# Antibody variants against a Sporosarcina BMC domain protein

The binder, an antibody Fv, covers a surface of strands and neighbouring loops and helices on a BMC domain-containing protein from Sporosarcina. All structures and effects here are computational: a prediction, not an assay, decides each outcome.

Target sequence: MKEALGMIEVFGVAHSIIIADSMLKTSNIRILSTEEVSQAYYTVVIVGDVDSVHLAIEQGREIADKADVLIASKVIARPMRETITNMLEKTYEK

Starting binder: VH: QVQLVQSGAEVKKPGASVKVSCKASGYTFTDYIINWVRQAPRQGLEWMGMISPDTGRTRYAQKFKDRVTMTRDTSTSTVYMELSSLRSEDTAVYYCARDKGITLLGSGMAYWGQGTLVTVSS VL: DIVMTQTPLSLSVTPGQPASISCRSSESLVNSNGHTLLYWYLHKPGQPPQLLIYLASNRASGVPDRFSGSGSGTDFTLKISRVEAEDVGVYYCMQSRGISNTFGGGTKVEIK

Predicted complex (target, then binder):
Amino acid sequence: MKEALGMIEVFGVAHSIIIADSMLKTSNIRILSTEEVSQAYYTVVIVGDVDSVHLAIEQGREIADKADVLIASKVIARPMRETITNMLEKTYEK
Amino acid sequence: QVQLVQSGAEVKKPGASVKVSCKASGYTFTDYIINWVRQAPRQGLEWMGMISPDTGRTRYAQKFKDRVTMTRDTSTSTVYMELSSLRSEDTAVYYCARDKGITLLGSGMAYWGQGTLVTVSS
Amino acid sequence: DIVMTQTPLSLSVTPGQPASISCRSSESLVNSNGHTLLYWYLHKPGQPPQLLIYLASNRASGVPDRFSGSGSGTDFTLKISRVEAEDVGVYYCMQSRGISNTFGGGTKVEIK
Repeated sequence: MKEALGMIEVFGVAHSIIIADSMLKTSNIRILSTEEVSQAYYTVVIVGDVDSVHLAIEQGREIADKADVLIASKVIARPMRETITNMLEKTYEK
Repeated sequence: QVQLVQSGAEVKKPGASVKVSCKASGYTFTDYIINWVRQAPRQGLEWMGMISPDTGRTRYAQKFKDRVTMTRDTSTSTVYMELSSLRSEDTAVYYCARDKGITLLGSGMAYWGQGTLVTVSS
Repeated sequence: DIVMTQTPLSLSVTPGQPASISCRSSESLVNSNGHTLLYWYLHKPGQPPQLLIYLASNRASGVPDRFSGSGSGTDFTLKISRVEAEDVGVYYCMQSRGISNTFGGGTKVEIK
């Protein structure tokens, strides 16, 4: 994939929304999804060019860290298409 | 190859503390949550808490909240679990286990340390 | 905390026969994205626990296909289609939907 993938995991749905909004306002990225994972953790998944994604994740980490809800984050600069599909995979009928 | 290698068995007296280490290798240490799970003799498995090595943020089971501290050292890829005010009921095998990555739905705890026996006796 | 209740407490099985273990949760384990956060582990003496099933029905890597998981919401089942001697141990369900992870009480499986 030519776009980078960014992920930031935080505690609580409200903070995931705040962080998604902040990243949209400050960087040229798109929200691919927001996923409830386990134990009330939420992962905001973003895509865009690699520099925009890094900037957005840095901003999101700073906000989440100040609110003491930051769990982790990761940027994949050139993700394989299968990686993106597997992250968004849902159980479907065959 | 993913490995979690724990520190050796310990014998402690009631009222003391124990600190068990868990050294990770074979993967990017900061990409995965580490859980601590114990089993006392003739008892079931008991989740104690978790730590994110990326941030050091922890979540503890209510039962242990006032007595457990989990920390990590990213320079050595090691997590630690310290349990204080030990009682005879804390005699157990303590395990660290790698949980889901931050980017994936939980695949469960597929990789476990070998276990550390902690014996608390007067 | 979400309470996990397993039945039976123990199970004595003739080799080659099926076994079935039930797990019931005090709350739904389905998250807002439709995933069921239920896991099965096998704990053999002298070894660390082993992941068998994740997300209710998916076999972990290296787990034989005689193991299958099913269920939804609050009612879950682990089935072993033909019990073998190496399957002896204590089986635990675990949930990861609540703020804390919790295990069921365990089901000991023995060979007759």

H: and L: mark the binder's heavy and light chains, and residues without a prefix belong to the target. Numbering runs sequentially along each chain. Each trial is compared with the parent sequence, the best design up to that point.

## Trial 1: H:L105Y

Q: H:L105, in CDR-H3, rests against target V37. Is the H:L105Y version predicted to be a better binder than the parent sequence?

A: No, they are computed to be on par, and leucine stays. Tyrosine only grazes V37, while H:R57 gains a hydrogen bond to the D65 backbone. Close packing here seems to matter little.

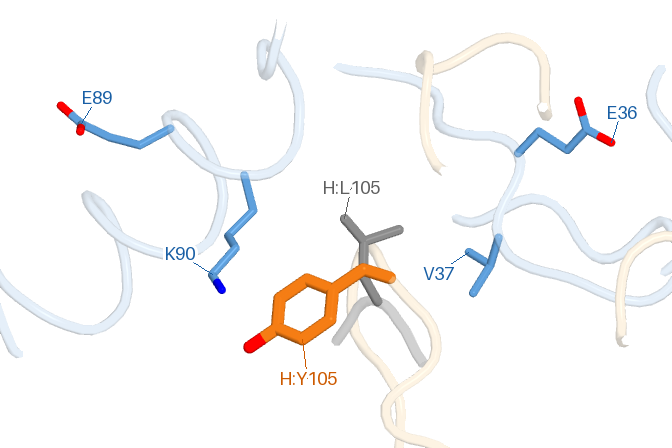
H:L105Y is shown with the old side chain gray, the new one orange, and target E36, V37, E89 and K90 blue. The close-ups each come from a single predicted structure, whose polar contacts are dashed; only those that persist from model to model count as bonds in the text.

## Trial 2: H:R57K and H:T103S

Q: H:R57, in CDR-H2, lies against D68 and I71, forming a salt bridge with D68 and a hydrogen bond to its backbone. H:T103, in CDR-H3, touches M7. Do H:R57K and H:T103S leave predicted binding better or worse?

A: Better, and both are carried forward. Lysine keeps the two polar links to D68 with less packing. Serine touches M7 and T43, and its backbone hydrogen-bonds to E9. L:N101 also gains a bond to Q39. The added bonds may explain the gain, but neither change can be credited alone.

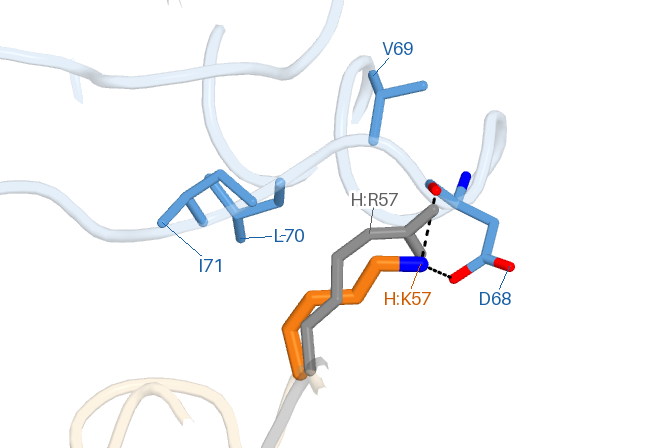
H:R57K is shown beside target D68, V69, L70 and I71.

## Trial 3: L:N58R

Q: L:N58, in CDR-L2, has no lasting contact with the target. Does L:N58R strengthen the binder's hold?

A: Yes, it is predicted to strengthen binding, and it joins the parent sequence. Arginine sits near the similarly charged K90, which hardly explains a gain, though its long side chain may find acidic neighbours such as E89. Elsewhere, H:T55 bonds to the L70 backbone, H:I102 meets M7 and H:L104 meets E35, while H:S103 lets go of M7, E9 and T43. The benefit may be partly indirect.

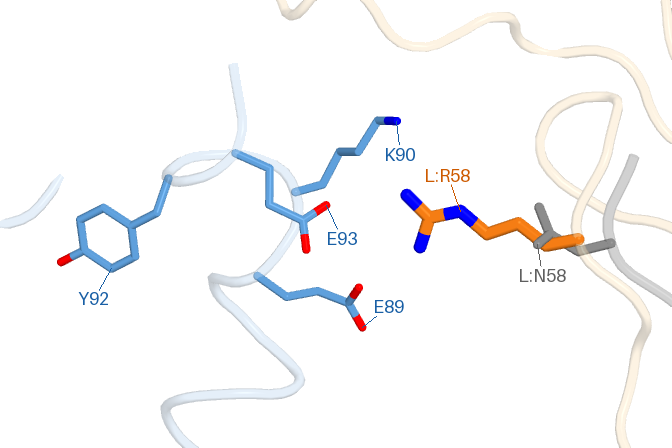
L:N58R is shown with target E89, K90, Y92 and E93.

## Trial 4: L:G98R and L:I99V

Q: In CDR-L3, L:G98 brushes Q39, while L:I99 packs against F11 and hydrogen-bonds to Q39 through its backbone. Do L:G98R and L:I99V damage the interface?

A: Yes, binding is expected to suffer, so both are dropped. Arginine adds no firm contact, and the shorter valine keeps the Q39 bond but loses F11. Lost hydrophobic packing or the loss of glycine's flexibility could be responsible, and the pair cannot separate them.

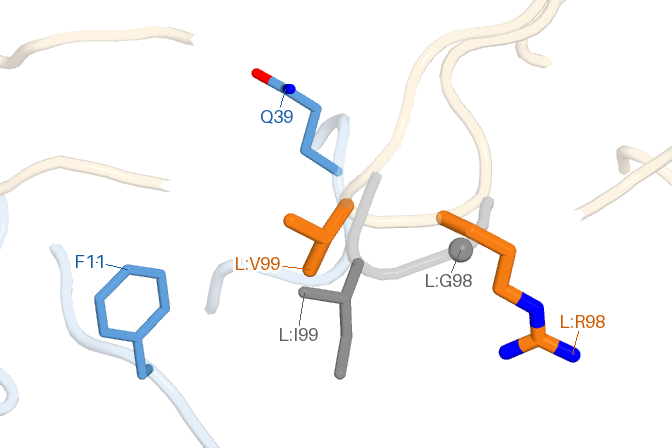
L:G98R and L:I99V appear with target F11 and Q39.

## Trial 5: L:N31D

Q: L:N31, in CDR-L1, lies against E36 and hydrogen-bonds to the backbone of E36 and V37. Is binding lost with L:N31D?

A: Yes, predicted binding declines, and asparagine stays. Aspartate still touches E36, but both bonds disappear. The likely reason is that it lacks asparagine's hydrogen-donating amide and brings a negative charge beside a glutamate.

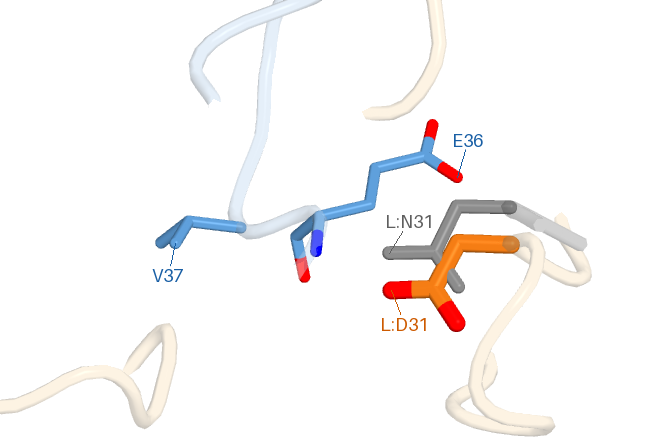
L:N31D is drawn beside target E36 and V37.

## Trial 6: L:R58Y

Q: L:R58 sits close to the positive charge of K90. Is the L:R58Y version a better binder than the parent sequence?

A: No, it is modelled as a poorer binder, so arginine remains. Tyrosine skims Y92, E93 and K94, and the heavy-chain contact shifts of trial 3 reverse. Arginine now outranks two neutral residues, suggesting that its charge or reach suits this region despite K90.

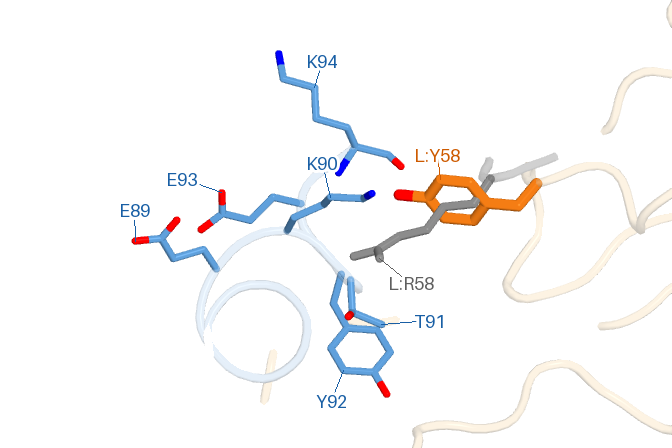
L:R58Y is shown with the target stretch from E89 to K94.

## Trial 7: H:G106L

Q: H:G106, in CDR-H3, makes only faint contact with V37. Does H:G106L leave binding better or worse?

A: Neither; computed binding looks about equal, and glycine stays. Leucine settles against V37, while H:T55 loses its bond to L70. There appears to be room for a side chain here, but little reward for filling it.

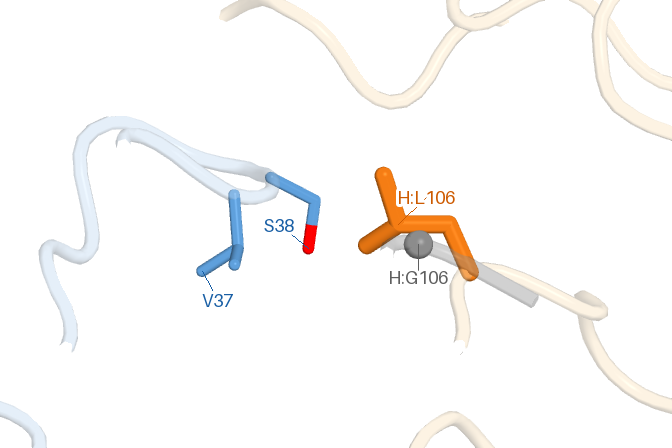
H:G106L appears next to target V37 and S38.

## Trial 8: L:G34Y

Q: L:G34, in CDR-L1, lightly touches K94. Does L:G34Y strengthen the hold on the target?

A: No, predicted binding gets weaker, and the change is discarded. Tyrosine just reaches E93, and the H:T55 bond to L70 goes. That bond also vanishes harmlessly in trial 7, so the contacts do not explain the decline. The loop may need glycine's small size or backbone freedom.

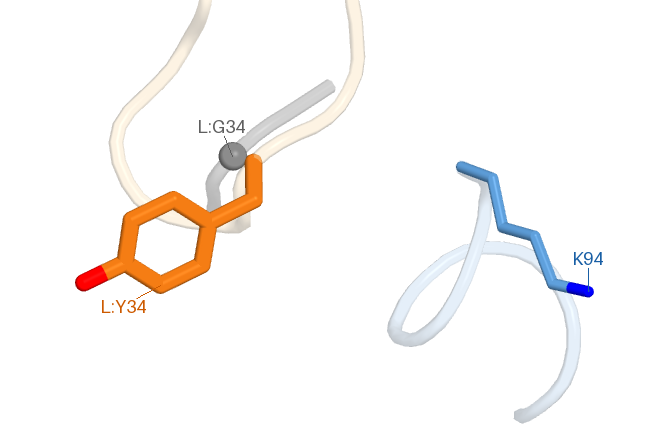
L:G34Y is shown near target K94.

## Trial 9: H:D54S and H:I102M

Q: H:D54, in CDR-H2, forms a salt bridge with R61, touches A72 and hydrogen-bonds to the S73 backbone. H:I102, in CDR-H3, lies across M7, I8, E9, A72, S73 and K74. Do H:D54S and H:I102M damage the interface?

A: Yes, modelled binding suffers, and neither is kept. Serine retains only the A72 contact, and methionine loses I8 and K74. H:L105 gains E89, while H:T55 loses its L70 bond. Removing aspartate's salt bridge and hydrogen bond is a plausible cause, although the trial does not isolate it.

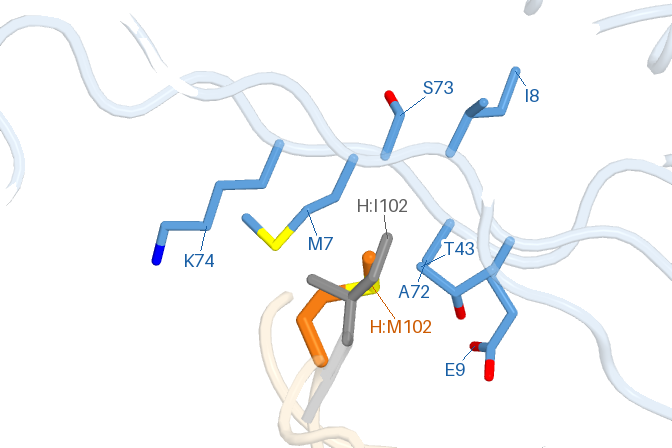
H:I102M is drawn among target residues including M7, E9, A72, S73 and K74.

## Trial 10: H:T55V

Q: H:T55, in CDR-H2, rests on L70 and hydrogen-bonds to the backbone of L70 and I71. Is binding lost with H:T55V?

A: No, it is predicted to be preserved, and the parent sequence stands. Valine has threonine's shape without the hydroxyl, so it keeps the packing and loses both bonds. H:S103 regains M7 and E9, and H:L105 meets E89, while H:L104 and L:N33 stop packing against E35. The lost bonds seem either minor or offset by these shifts.

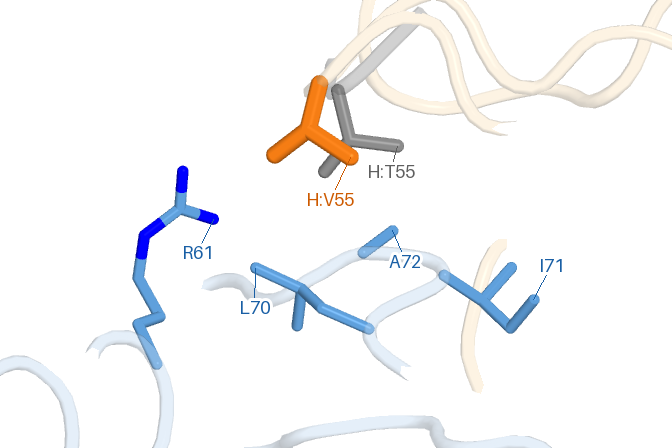
H:T55V is shown with target R61, L70, I71 and A72.

## Trial 11: L:S96H

Q: L:S96, in CDR-L3, shares a backbone-to-backbone hydrogen bond with Q39. Is the L:S96H version a better binder than the parent sequence?

A: No, it is predicted to be poorer, so serine stays. Histidine merely brushes S38. The backbone bond passes to L:R97, and L:I99 loses its own bond to Q39. The bulky ring may fit this loop poorly, with the rearranged bonds a symptom rather than the cause.

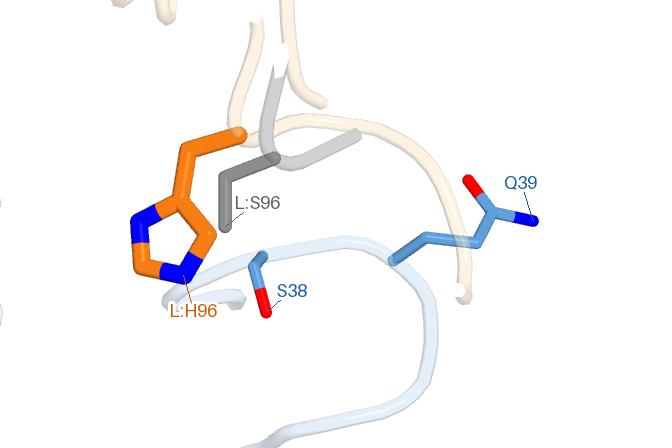
L:S96H appears beside target S38 and Q39.

## Trial 12: H:L104I

Q: H:L104, in CDR-H3, nestles among E35, T43, V45 and M87. Does H:L104I leave binding better or worse?

A: Neither; modelled binding is about equal, and leucine remains. Isoleucine keeps E35 and trades the other contacts for L88. This patch seems to accept either branching pattern in a hydrophobic side chain of this size.

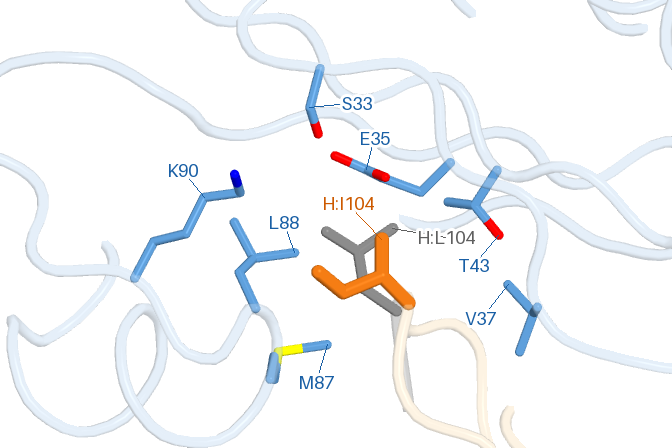
H:L104I is shown among target residues including E35, T43, M87 and L88.

## Trial 13: H:I102E

Q: H:I102 spans two target strands, touching M7 to E9 and A72 to K74. Does H:I102E strengthen the binder's hold?

A: Yes, predicted binding strengthens, and the change is carried forward. The binder shifts on the target, leaving glutamate in only light contact with M7, K74, I76 and T83. H:K57 now packs against I71, H:R59 hydrogen-bonds to S38, and L:N33 bonds to the T34 backbone. Lost are the H:D31 salt bridge to K74 and the bonds from H:T55 and H:K57 to the L70 and D68 backbones. Glutamate forms no salt bridge itself, so the gain probably comes from the new seating.

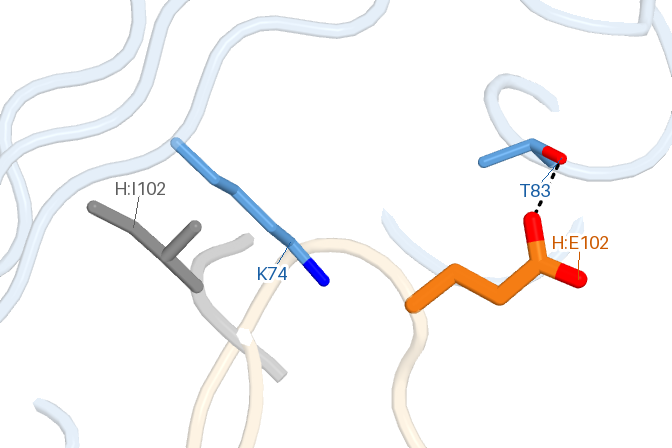
H:I102E is shown near target K74 and T83, with the old binder laid onto the new pose.

## Trial 14: H:Y32L

Q: H:Y32, in CDR-H1, only grazes K74. Does H:Y32L damage the interface?

A: No, binding is expected to hold, though without a gain tyrosine stays. Leucine touches K74 just as lightly, suggesting that the aromatic ring contributes little to this contact.

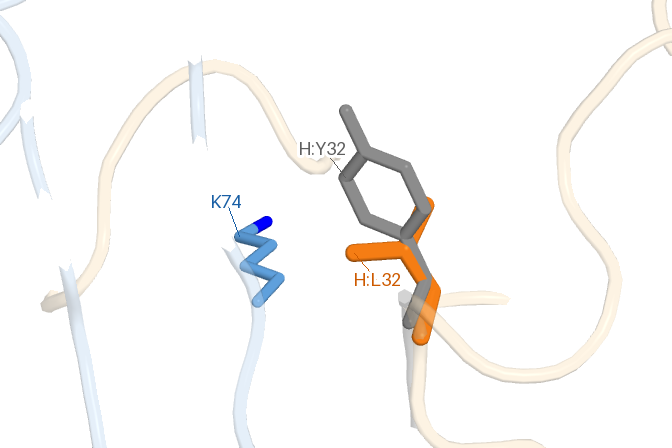
H:Y32L is drawn next to target K74.

## Trial 15: H:L105D

Q: H:L105 now has only a glancing contact with V37. Is binding lost with H:L105D?

A: No, computed binding is preserved, and the parent sequence is unchanged. Aspartate finds no stable partner, and H:L104 loses T43. With both tyrosine and aspartate matching leucine, this position appears to carry little of the interface.

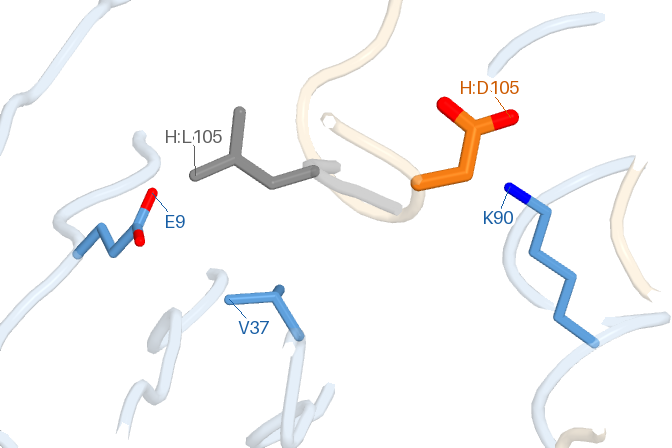
H:L105D appears with target E9, V37 and K90.

## What the predictions favor

The best design carries H:R57K, H:I102E, H:T103S and L:N58R. It is predicted to bind far better than the start, and its interface is modelled with confidence.

Final binder: VH: QVQLVQSGAEVKKPGASVKVSCKASGYTFTDYIINWVRQAPRQGLEWMGMISPDTGKTRYAQKFKDRVTMTRDTSTSTVYMELSSLRSEDTAVYYCARDKGESLLGSGMAYWGQGTLVTVSS VL: DIVMTQTPLSLSVTPGQPASISCRSSESLVNSNGHTLLYWYLHKPGQPPQLLIYLASRRASGVPDRFSGSGSGTDFTLKISRVEAEDVGVYYCMQSRGISNTFGGGTKVEIK

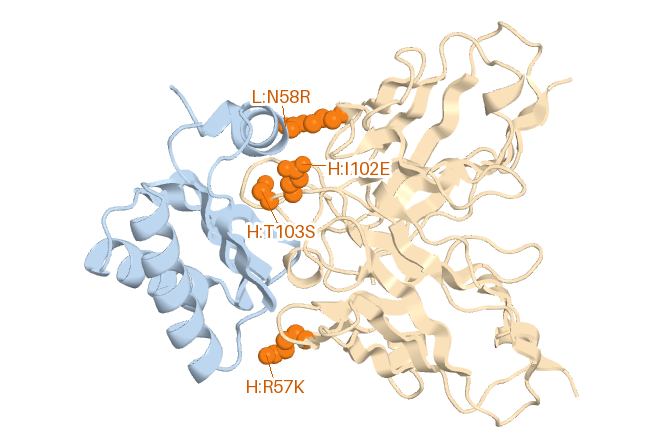
The final complex is shown with the target pale blue, the binder pale orange, and side chains that differ from the start as orange spheres.

On the light chain, the predictions favor hydrogen-bond donors and positive charge facing the target's glutamates. Asparagine at L:31 bonds to the E36 backbone, while L:S32 and L:R97, neither varied here, also engage E36. Arginine is preferred at L:58, where it forms a salt bridge with E89 in the final model.

On the heavy chain, the favored design pairs opposite charges, H:D54 with R61 and H:K57 with D68, while H:S52 and H:T55 bond to the I71 backbone. Glutamate outranks isoleucine at H:102, apparently by reseating the binder. Lysine at H:57 and serine at H:103 are supported only as a pair. The alternatives tried at H:32, H:55 and H:104 to H:106 make little predicted difference.

The predictions argue against negative charge at L:31, tyrosine at L:58, and bulky rings in place of the small L:G34 and L:S96. They also favor keeping L:G98 with L:I99, and keeping H:D54, although that evidence comes from paired changes.